The target is an aldo/keto reductase from Alphaproteobacteria. The site is a helical stretch of its surface, where charged side chains surround small alanines, together with a neighbouring loop.

Target sequence: MLKKPMSAIAVAPVAAVQSEYSLATRAPELGLVQECARQGTALVAFSPLGRAFLTDRPIEAERVPTLAWMKSNPRFLSPNYEANIAATDRFRALAAEMGEPAAALAIAWLLAQGSQILPIPGTRSVAHFRECVRGTELALSTEDLARIEEALPVGWAHGDRYSVGQYVGPERYC

The binder is a 114-residue nanobody that starts as: QVQLVESGGGLVQVGGSLRLSCVVSGSVSRIYLMGWYRQAPGKRREMVADIYSSGSTEYAGSVKGRFTISRDNAKKTSYLQMNNVKPEDTGVYYCRLVSEKVYWGQGTQVTVSS

Predicted starting complex, target first:
């Protein structure tokens, strides 16, 4: 999980910068999204589905303790986990009302934030991949974007995106 | 095939109580949201209450504190408990289900008399 140090840009042109960016992690909107647009640099958005919170199948509470690094992540600990499920229920219902998979809506929203943004959803499932591809086909109106923002306003996520132990290296400043 | 069957509507005196039920018959892939909407004559259909799969609820301001939505997952049923009813609660109440698509019930009349 990397946010490239700015010193690499000073030595050579940087075609892409990788950062965590999604409806669940919007810190790149505090400058990185805009700078990538100005420089002609692609913003490679990893974890664009908020570690499954932004899908129709979030990681089940029973599975979290079995996932070594996930079990200490603040967003997956009670009571944050339950609050995050409740908050994303509104998003899942909104996507269903629109006739779209939640993942598709999450990808579509991310792409709507700028042409420089390249989501990289992690999946080995053909079905999940197709849901993400569907997101590239959606055209979100201003009203659609407003409804998504109402369902998941900036700062909605309960808990830090990483535990203290997961904040290592340059990502500590995200 | 998928049908929402409402029951429990009728005549109720101001200040009284009424309980509406909505049963989902048929197979749906997943229930994201069950809710109740209402429509008074000459007005738009308006949201009354929603209950999400996590159990969290939302209410229209005009009914908050008086109405309670609940669900029984085993019976695929939502309930709307209407307490301390007022004349403005009169209307046709529609059950709503968000699943693979949005389903509506045919509606049940609630009439609040003084």
């Amino acid at each position: 999980m990397l946010k490239k140090p700015m010193s690499a840009i000073a030595v050579a042109p940087v075609a892409a910068v990788q950062s965590e960016y999604s409806l669940a992690t919007r810190a790149p909107e505090l400058g990185l999204v805009q700078e990538c647009a100005r420089q002609g640099t692609a913003l490679v958005a990893f974890s664009p589905l908020g570690r499954a919170f932004l899908t129709d199948r979030p990681i089940e509470a029973e599975r979290v303790p079995t996932l070594a690094w996930m079990k200490s992540n603040p967003r997956f600990l009670s009571p944050n986990y339950e609050a995050n499920i409740a908050a994303t229920d509104r998003f899942r219902a909104l996507a269903a009302e629109m006739g779209e998979p939640a993942a598709a809506l999450a990808i579509a929203w991310l792409l709507a934030q700028g042409s420089q943004i390249l989501p990289i959803p992690g999946t080995r499932s053909v079905a999940h991949f197709r849901e993400c591809v569907r997101g590239t086909e959606l055209a979100l109106s201003t009203e659609d974007l407003a409804r998504i923002e109402e369902a998941l306003p900036v700062g909605w996520a309960h808990g830090d995106r990483y535990s203290v132990g997961q904040y290592v290296g340059p990502e500590r400043y995200c | 095939q998928v049908q929402l069957v409402e029951s429990g509507g009728g005549l109720v005196q101001v200040g009284g109580s009424l309980r509406l039920s909505c049963v989902v018959s048929g197979s749906v892939s997943r229930i994201y949201l069950m809710g109740w909407y209402r429509q008074a004559p000459g007005k738009r259909r308006e949201m009354v209450a929603d209950i999400y799969s996590s159990g969290s609820t939302e209410y229209a301001g005009s009914v908050k504190g008086r109405f309670t939505i609940s669900r029984d997952n085993a019976k695929k049923t939502s309930y709307l408990q209407m307490n301390n009813v007022k004349p403005e609660d009169t209307g046709v109440y529609y059950c709503r289900l968000v699943s693979e698509k949005v389903y509506w019930g045919q509606g049940t009349q609630v009439t609040v008399s003084s």

Every structure and binding outcome here comes from prediction rather than measurement. Numbering runs sequentially along each chain, without an antibody scheme. Each mutant is made from the best design so far, called the working design, and compared with it.

At the outset, the binder's Tyr32 and Tyr52 lie against the helix, and its Ser53 and Ser54 hydrogen bond to target Asp89. Binder Glu58 and Arg96 form salt bridges with target Arg90 and Glu97, respectively.

After S54F and S56N in CDR2, the predicted affinity for the target is lower. Binder Ser54 hydrogen bonds to target Asp89 through backbone and side chain, whereas Phe54 rests on target Glu82 and Ile85 in a shifted pose. Binder position 56 stays peripheral. Losing the hydrogen bonds may be the cost, though the edits are not tested separately.

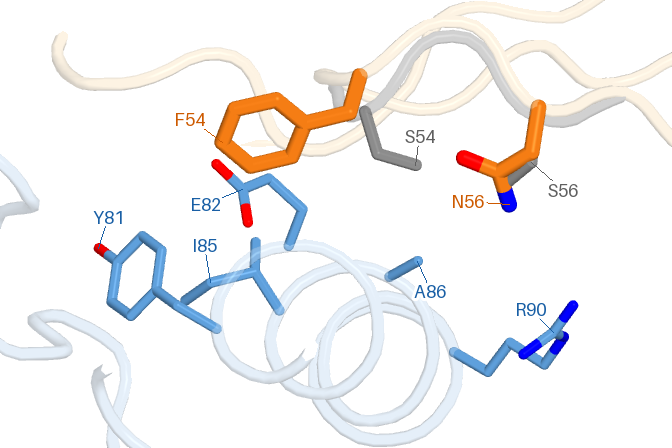
S54F and S56N near target Glu82, Ile85, Ala86 and Arg90, with the old binder laid onto the new pose, old side chains in gray, new ones in orange and target residues in blue. Dashes in these pictures mark polar contacts in a single prediction; the text follows the consensus of the predictions, so the two can differ.

Our model suggests that S53K has little effect on recognition of the target. The serine's hydrogen bond to target Asp89 disappears, and the lysine only grazes that residue despite its opposite charge. That bond seems dispensable in this pose, and the working design stays as it is.

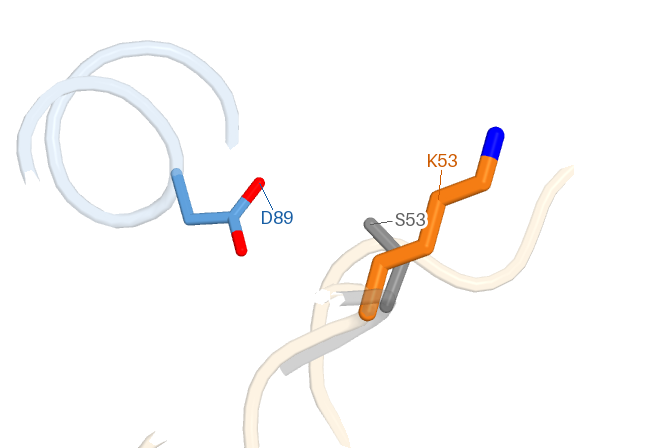
S53K beside target Asp89.

If E58K and V98I were made, binding would be expected to improve. Binder position 58 trades its salt bridge with target Arg90 for one with Glu150. In CDR3, the larger Ile98 sits on target Ala93 and Glu97, where valine covered Ala96 and Glu97. The pose shifts, and binder Arg30 gains a salt bridge to target Asp89 as hydrogen bonds to target Asp56 are lost. Either edit could be responsible, and both enter the working design.

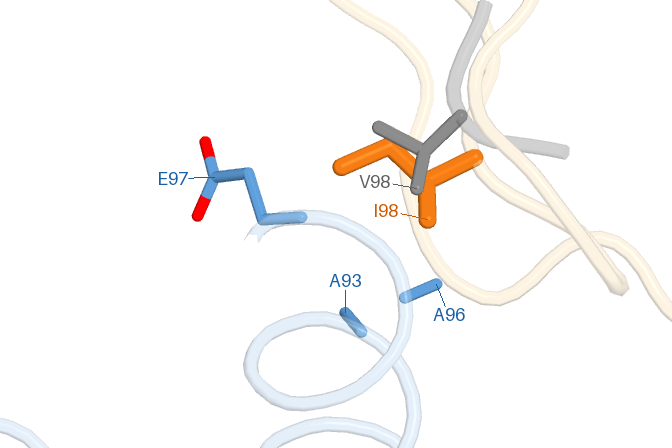
V98I with target Ala93, Ala96 and Glu97.

After Y32G and Y52S, the computed affinity is higher. Binder Tyr32 covered target Asp89, Arg92 and Ala93, and Tyr52 leaned on target Arg90, while their small replacements hardly reach the helix. However, the binder resettles so that its Leu33 lies against target Asp89 and hydrogen bonds to it through the backbone. Removing the rings may let the loops fit the helix more closely. Both edits are kept.

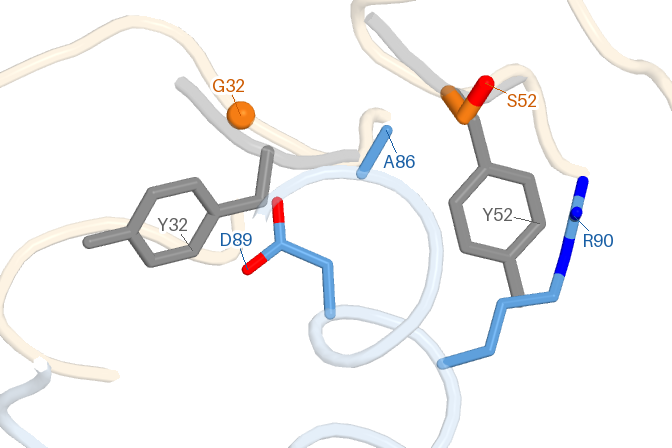
Y32G and Y52S near target Ala86, Asp89 and Arg90, with the old binder laid onto the new pose.

The model suggests that D50E with I51D hinders recognition. Binder Glu50 keeps the salt bridge that aspartate made with target Arg90, while position 51 loses only a glancing touch on that residue, so the contacts explain little. Isoleucine here usually faces a nanobody's core, where a charge could unsettle CDR2. Neither edit is retained.

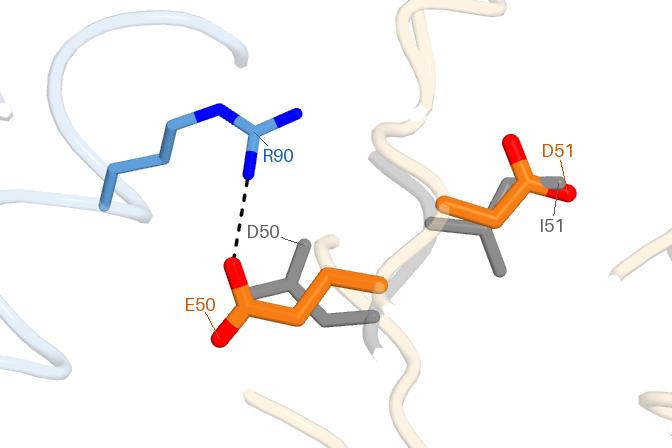
D50E and I51D beside target Arg90.

With D50Q and I51Q, predicted binding would be severely compromised. No reliable pose emerges, so there are no new contacts to read. Neutral glutamine cannot replace the salt bridge from binder Asp50 to target Arg90, although losing the hydrophobic Ile51 may matter too. The working design is unchanged.

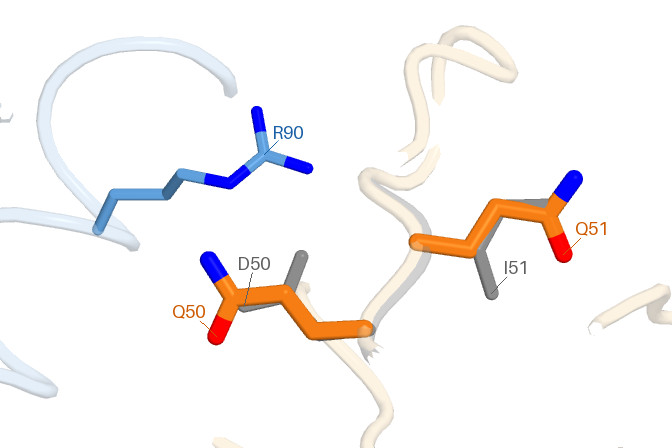
D50Q and I51Q near target Arg90, with the mutant laid onto the earlier pose.

After L33Y and I51D, the modelled affinity is far lower, and the binder cannot be placed with confidence. Its Leu33 had fitted against target Asp89 and Arg90, where tyrosine may be too bulky. Every mutant that replaces binder Ile51 fares worse, but always alongside another edit, so the blame remains uncertain. This pair is dropped.

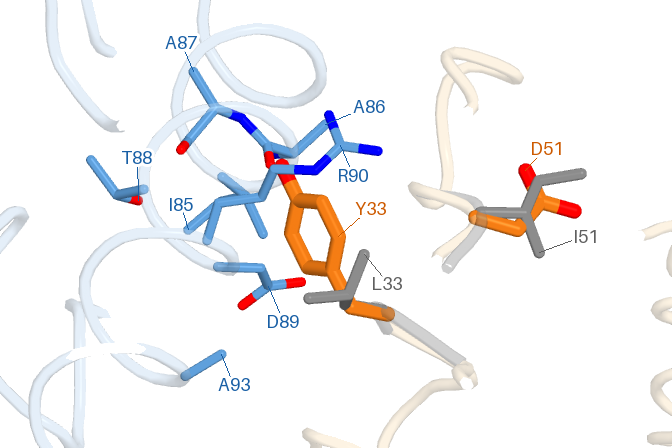
L33Y and I51D laid onto the earlier pose, near target Ala86, Asp89, Arg90 and Ala93.

Our model suggests that S53N hinders recognition. Binder Ser53 now only brushes target Ala86, and asparagine brushes both Glu82 and Ala86. The neighbouring binder Ser52 even gains packing against target Ala86. These contacts do not explain the decline, and serine stays.

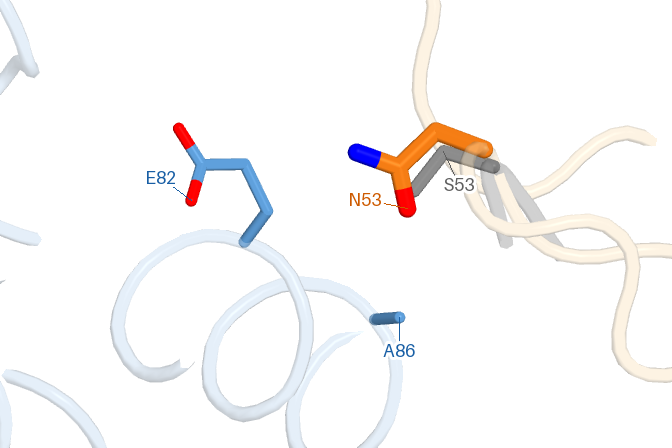
S53N with target Glu82 and Ala86.

If E100R were made in CDR3, binding would be predicted to improve. Binder Glu100 scarcely reached target Asp56 and Arg57. Arginine forms salt bridges with target Asp56 and Glu131 and lies against Asp56 and Pro101, so reversing the charge appears to suit this acidic patch. As the pose shifts, binder Arg30 also reaches target Pro58 and Glu60, while binder Leu33 gives up its backbone hydrogen bond. E100R joins the working design.

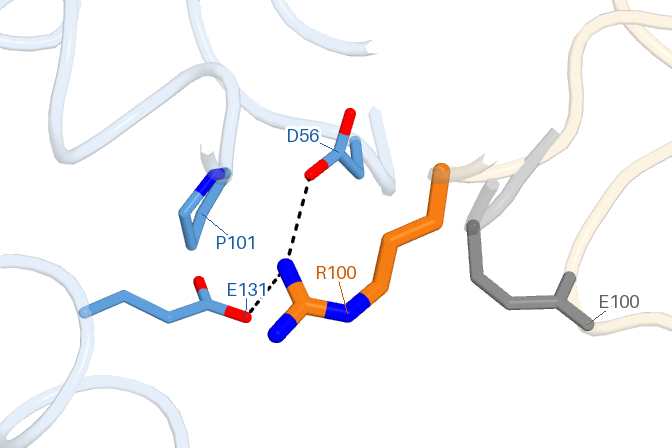
E100R among target Asp56, Pro101 and Glu131, with the old binder laid onto the new pose.

After S52Y and I98Y, the predicted affinity falls steeply, with no dependable pose. In the working design, binder Ser52 sits against target Ala86 and Asp89, and binder Ile98 covers target Ala93 and Ala96. Alanines let a partner come close to a helix, so large rings may force the surfaces apart. Tyrosine at 52 was accommodated at the start, but in another pose. Both edits are discarded.

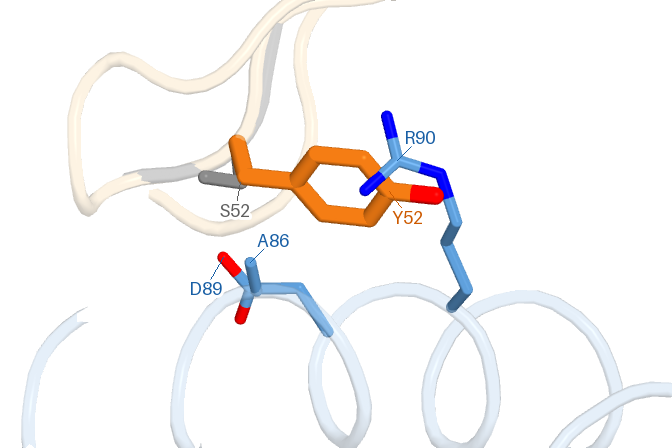
S52Y laid onto the earlier pose, beside target Ala86, Asp89 and Arg90.

The model indicates that K58W with R96H greatly hinders recognition, leaving the binder's placement unresolved. Binder Lys58 by now lies against target Arg90 despite their like charges, and tryptophan may crowd that spot. Histidine, shorter and mostly neutral, is unlikely to preserve the salt bridge from binder Arg96 to target Glu97. Neither edit goes forward.

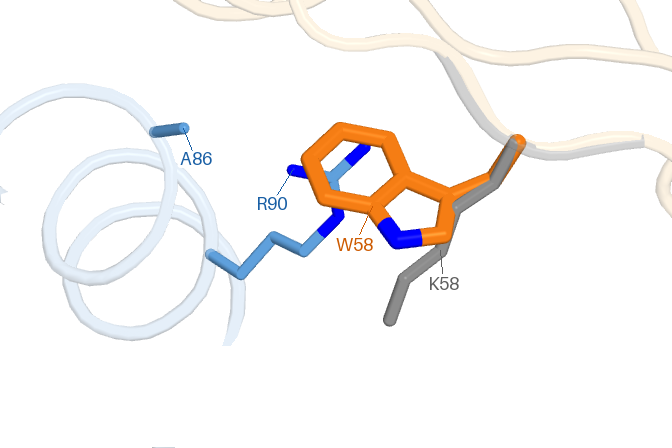
K58W laid onto the earlier pose, near target Ala86 and Arg90.

If S29D and S56W were made, binding would be expected to suffer badly. Binder Ser29 only skims target Arg57, and binder Ser56 skims target Ala86 and Arg90. The mutant yields no trustworthy pose, and such light contacts offer little explanation, though tryptophan may lack room beside the helix. Both serines remain.

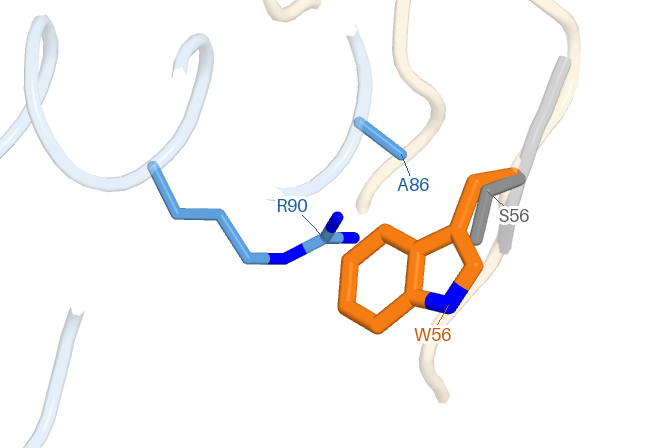
S56W laid onto the earlier pose, with target Ala86 and Arg90.

After R30W and I98R, the computed affinity is much lower. The binder adopts a different pose, in which its Arg98 takes over Arg30's contacts with target Pro58, Glu60 and Asp89, while its Trp30 lies on target Asp89, Arg92 and Ala93. Recreating the salt bridges from another loop seems not to be enough, perhaps because the isoleucine's fit over the target alanines is lost. The mutant is set aside.

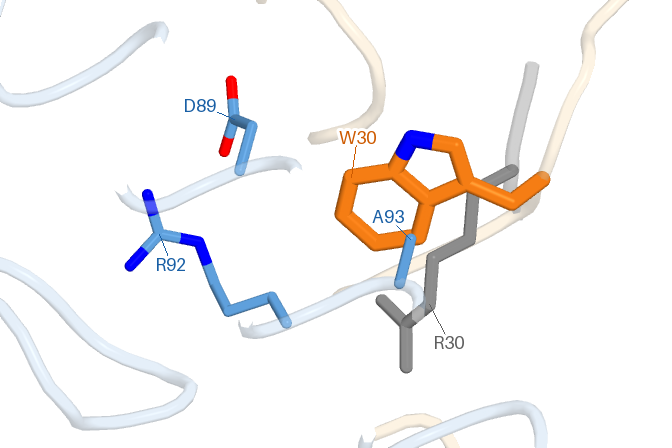
R30W with target Asp89, Arg92 and Ala93, the old binder laid onto the new pose.

Our model suggests that S29E with G32F strongly hinders recognition. Both residues gain contacts over their smaller predecessors: binder Glu29 pairs with target Arg57, and Phe32 rests on target Asp56, Arg92 and Ala93. But binder Arg30 loses its salt bridge to target Asp89, and binder Ser52 no longer packs against the helix. The new contacts plausibly displace more useful ones, and the edits are not kept.

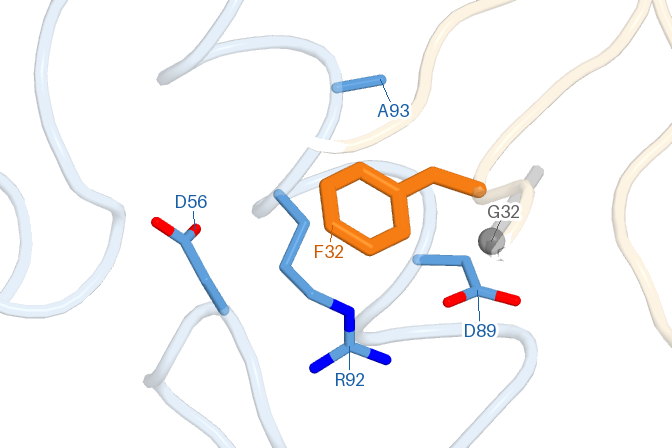
G32F with target Asp56, Asp89, Arg92 and Ala93.

If K58E and R100E were made, restoring the original glutamates, predicted binding would be compromised. The pose is different, with binder position 58 leaving target Arg90 for Arg57 and Ser125. Binder position 100 loses its salt bridges to target Asp56 and Glu131. Its backbone instead hydrogen bonds to target Ala86 and Asp89, placing its negative charge near Asp89, which is probably unfavorable. The working design stands.

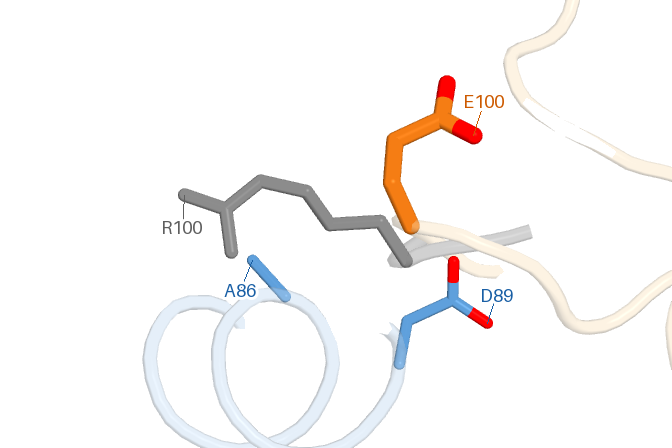
R100E near target Ala86 and Asp89, with the old binder laid onto the new pose.

The best design overall carries Y32G, Y52S, E58K, V98I and E100R. It is predicted to bind far better than the start, with a confidently modelled interface.

Final sequence: QVQLVESGGGLVQVGGSLRLSCVVSGSVSRIGLMGWYRQAPGKRREMVADISSSGSTKYAGSVKGRFTISRDNAKKTSYLQMNNVKPEDTGVYYCRLISRKVYWGQGTQVTVSS

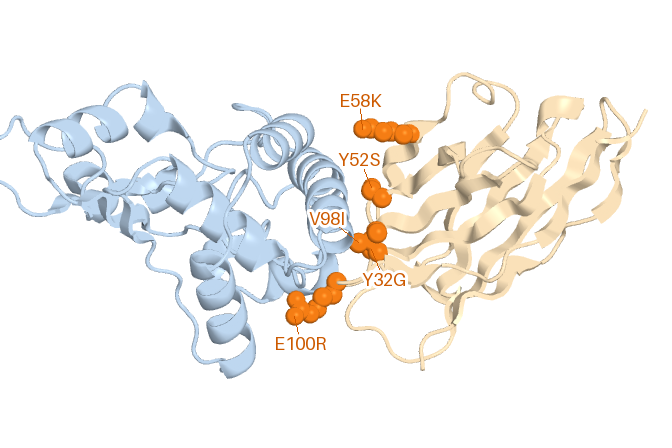
The final complex, with the target in pale blue, the binder in pale orange and side chains that differ from the start as orange spheres.

The predictions favor a binder that meets this target's acidic residues with arginines: Arg30 for target Glu60 and Asp89, Arg96 for target Glu97, and Arg100 for target Asp56 and Glu131. Of these, only Arg100 is supported by an edit made alone. Binder Asp50 supplies the opposite charge for target Arg90, while the case for binder Lys58, close to that same arginine, is less clear.

Along the helix, the predictions favor compact side chains. On the binder, that means glycine at 32, serines at 52 to 54 for close packing and hydrogen bonds around target Glu82 and Asp89, and aliphatic Leu33, Ile98 and Val102 against the target stretch from Arg90 to Glu97. They disfavor adding aromatic bulk to this face, putting polar residues at binder position 51, and removing the interface arginines, though each of those warnings rests on paired edits.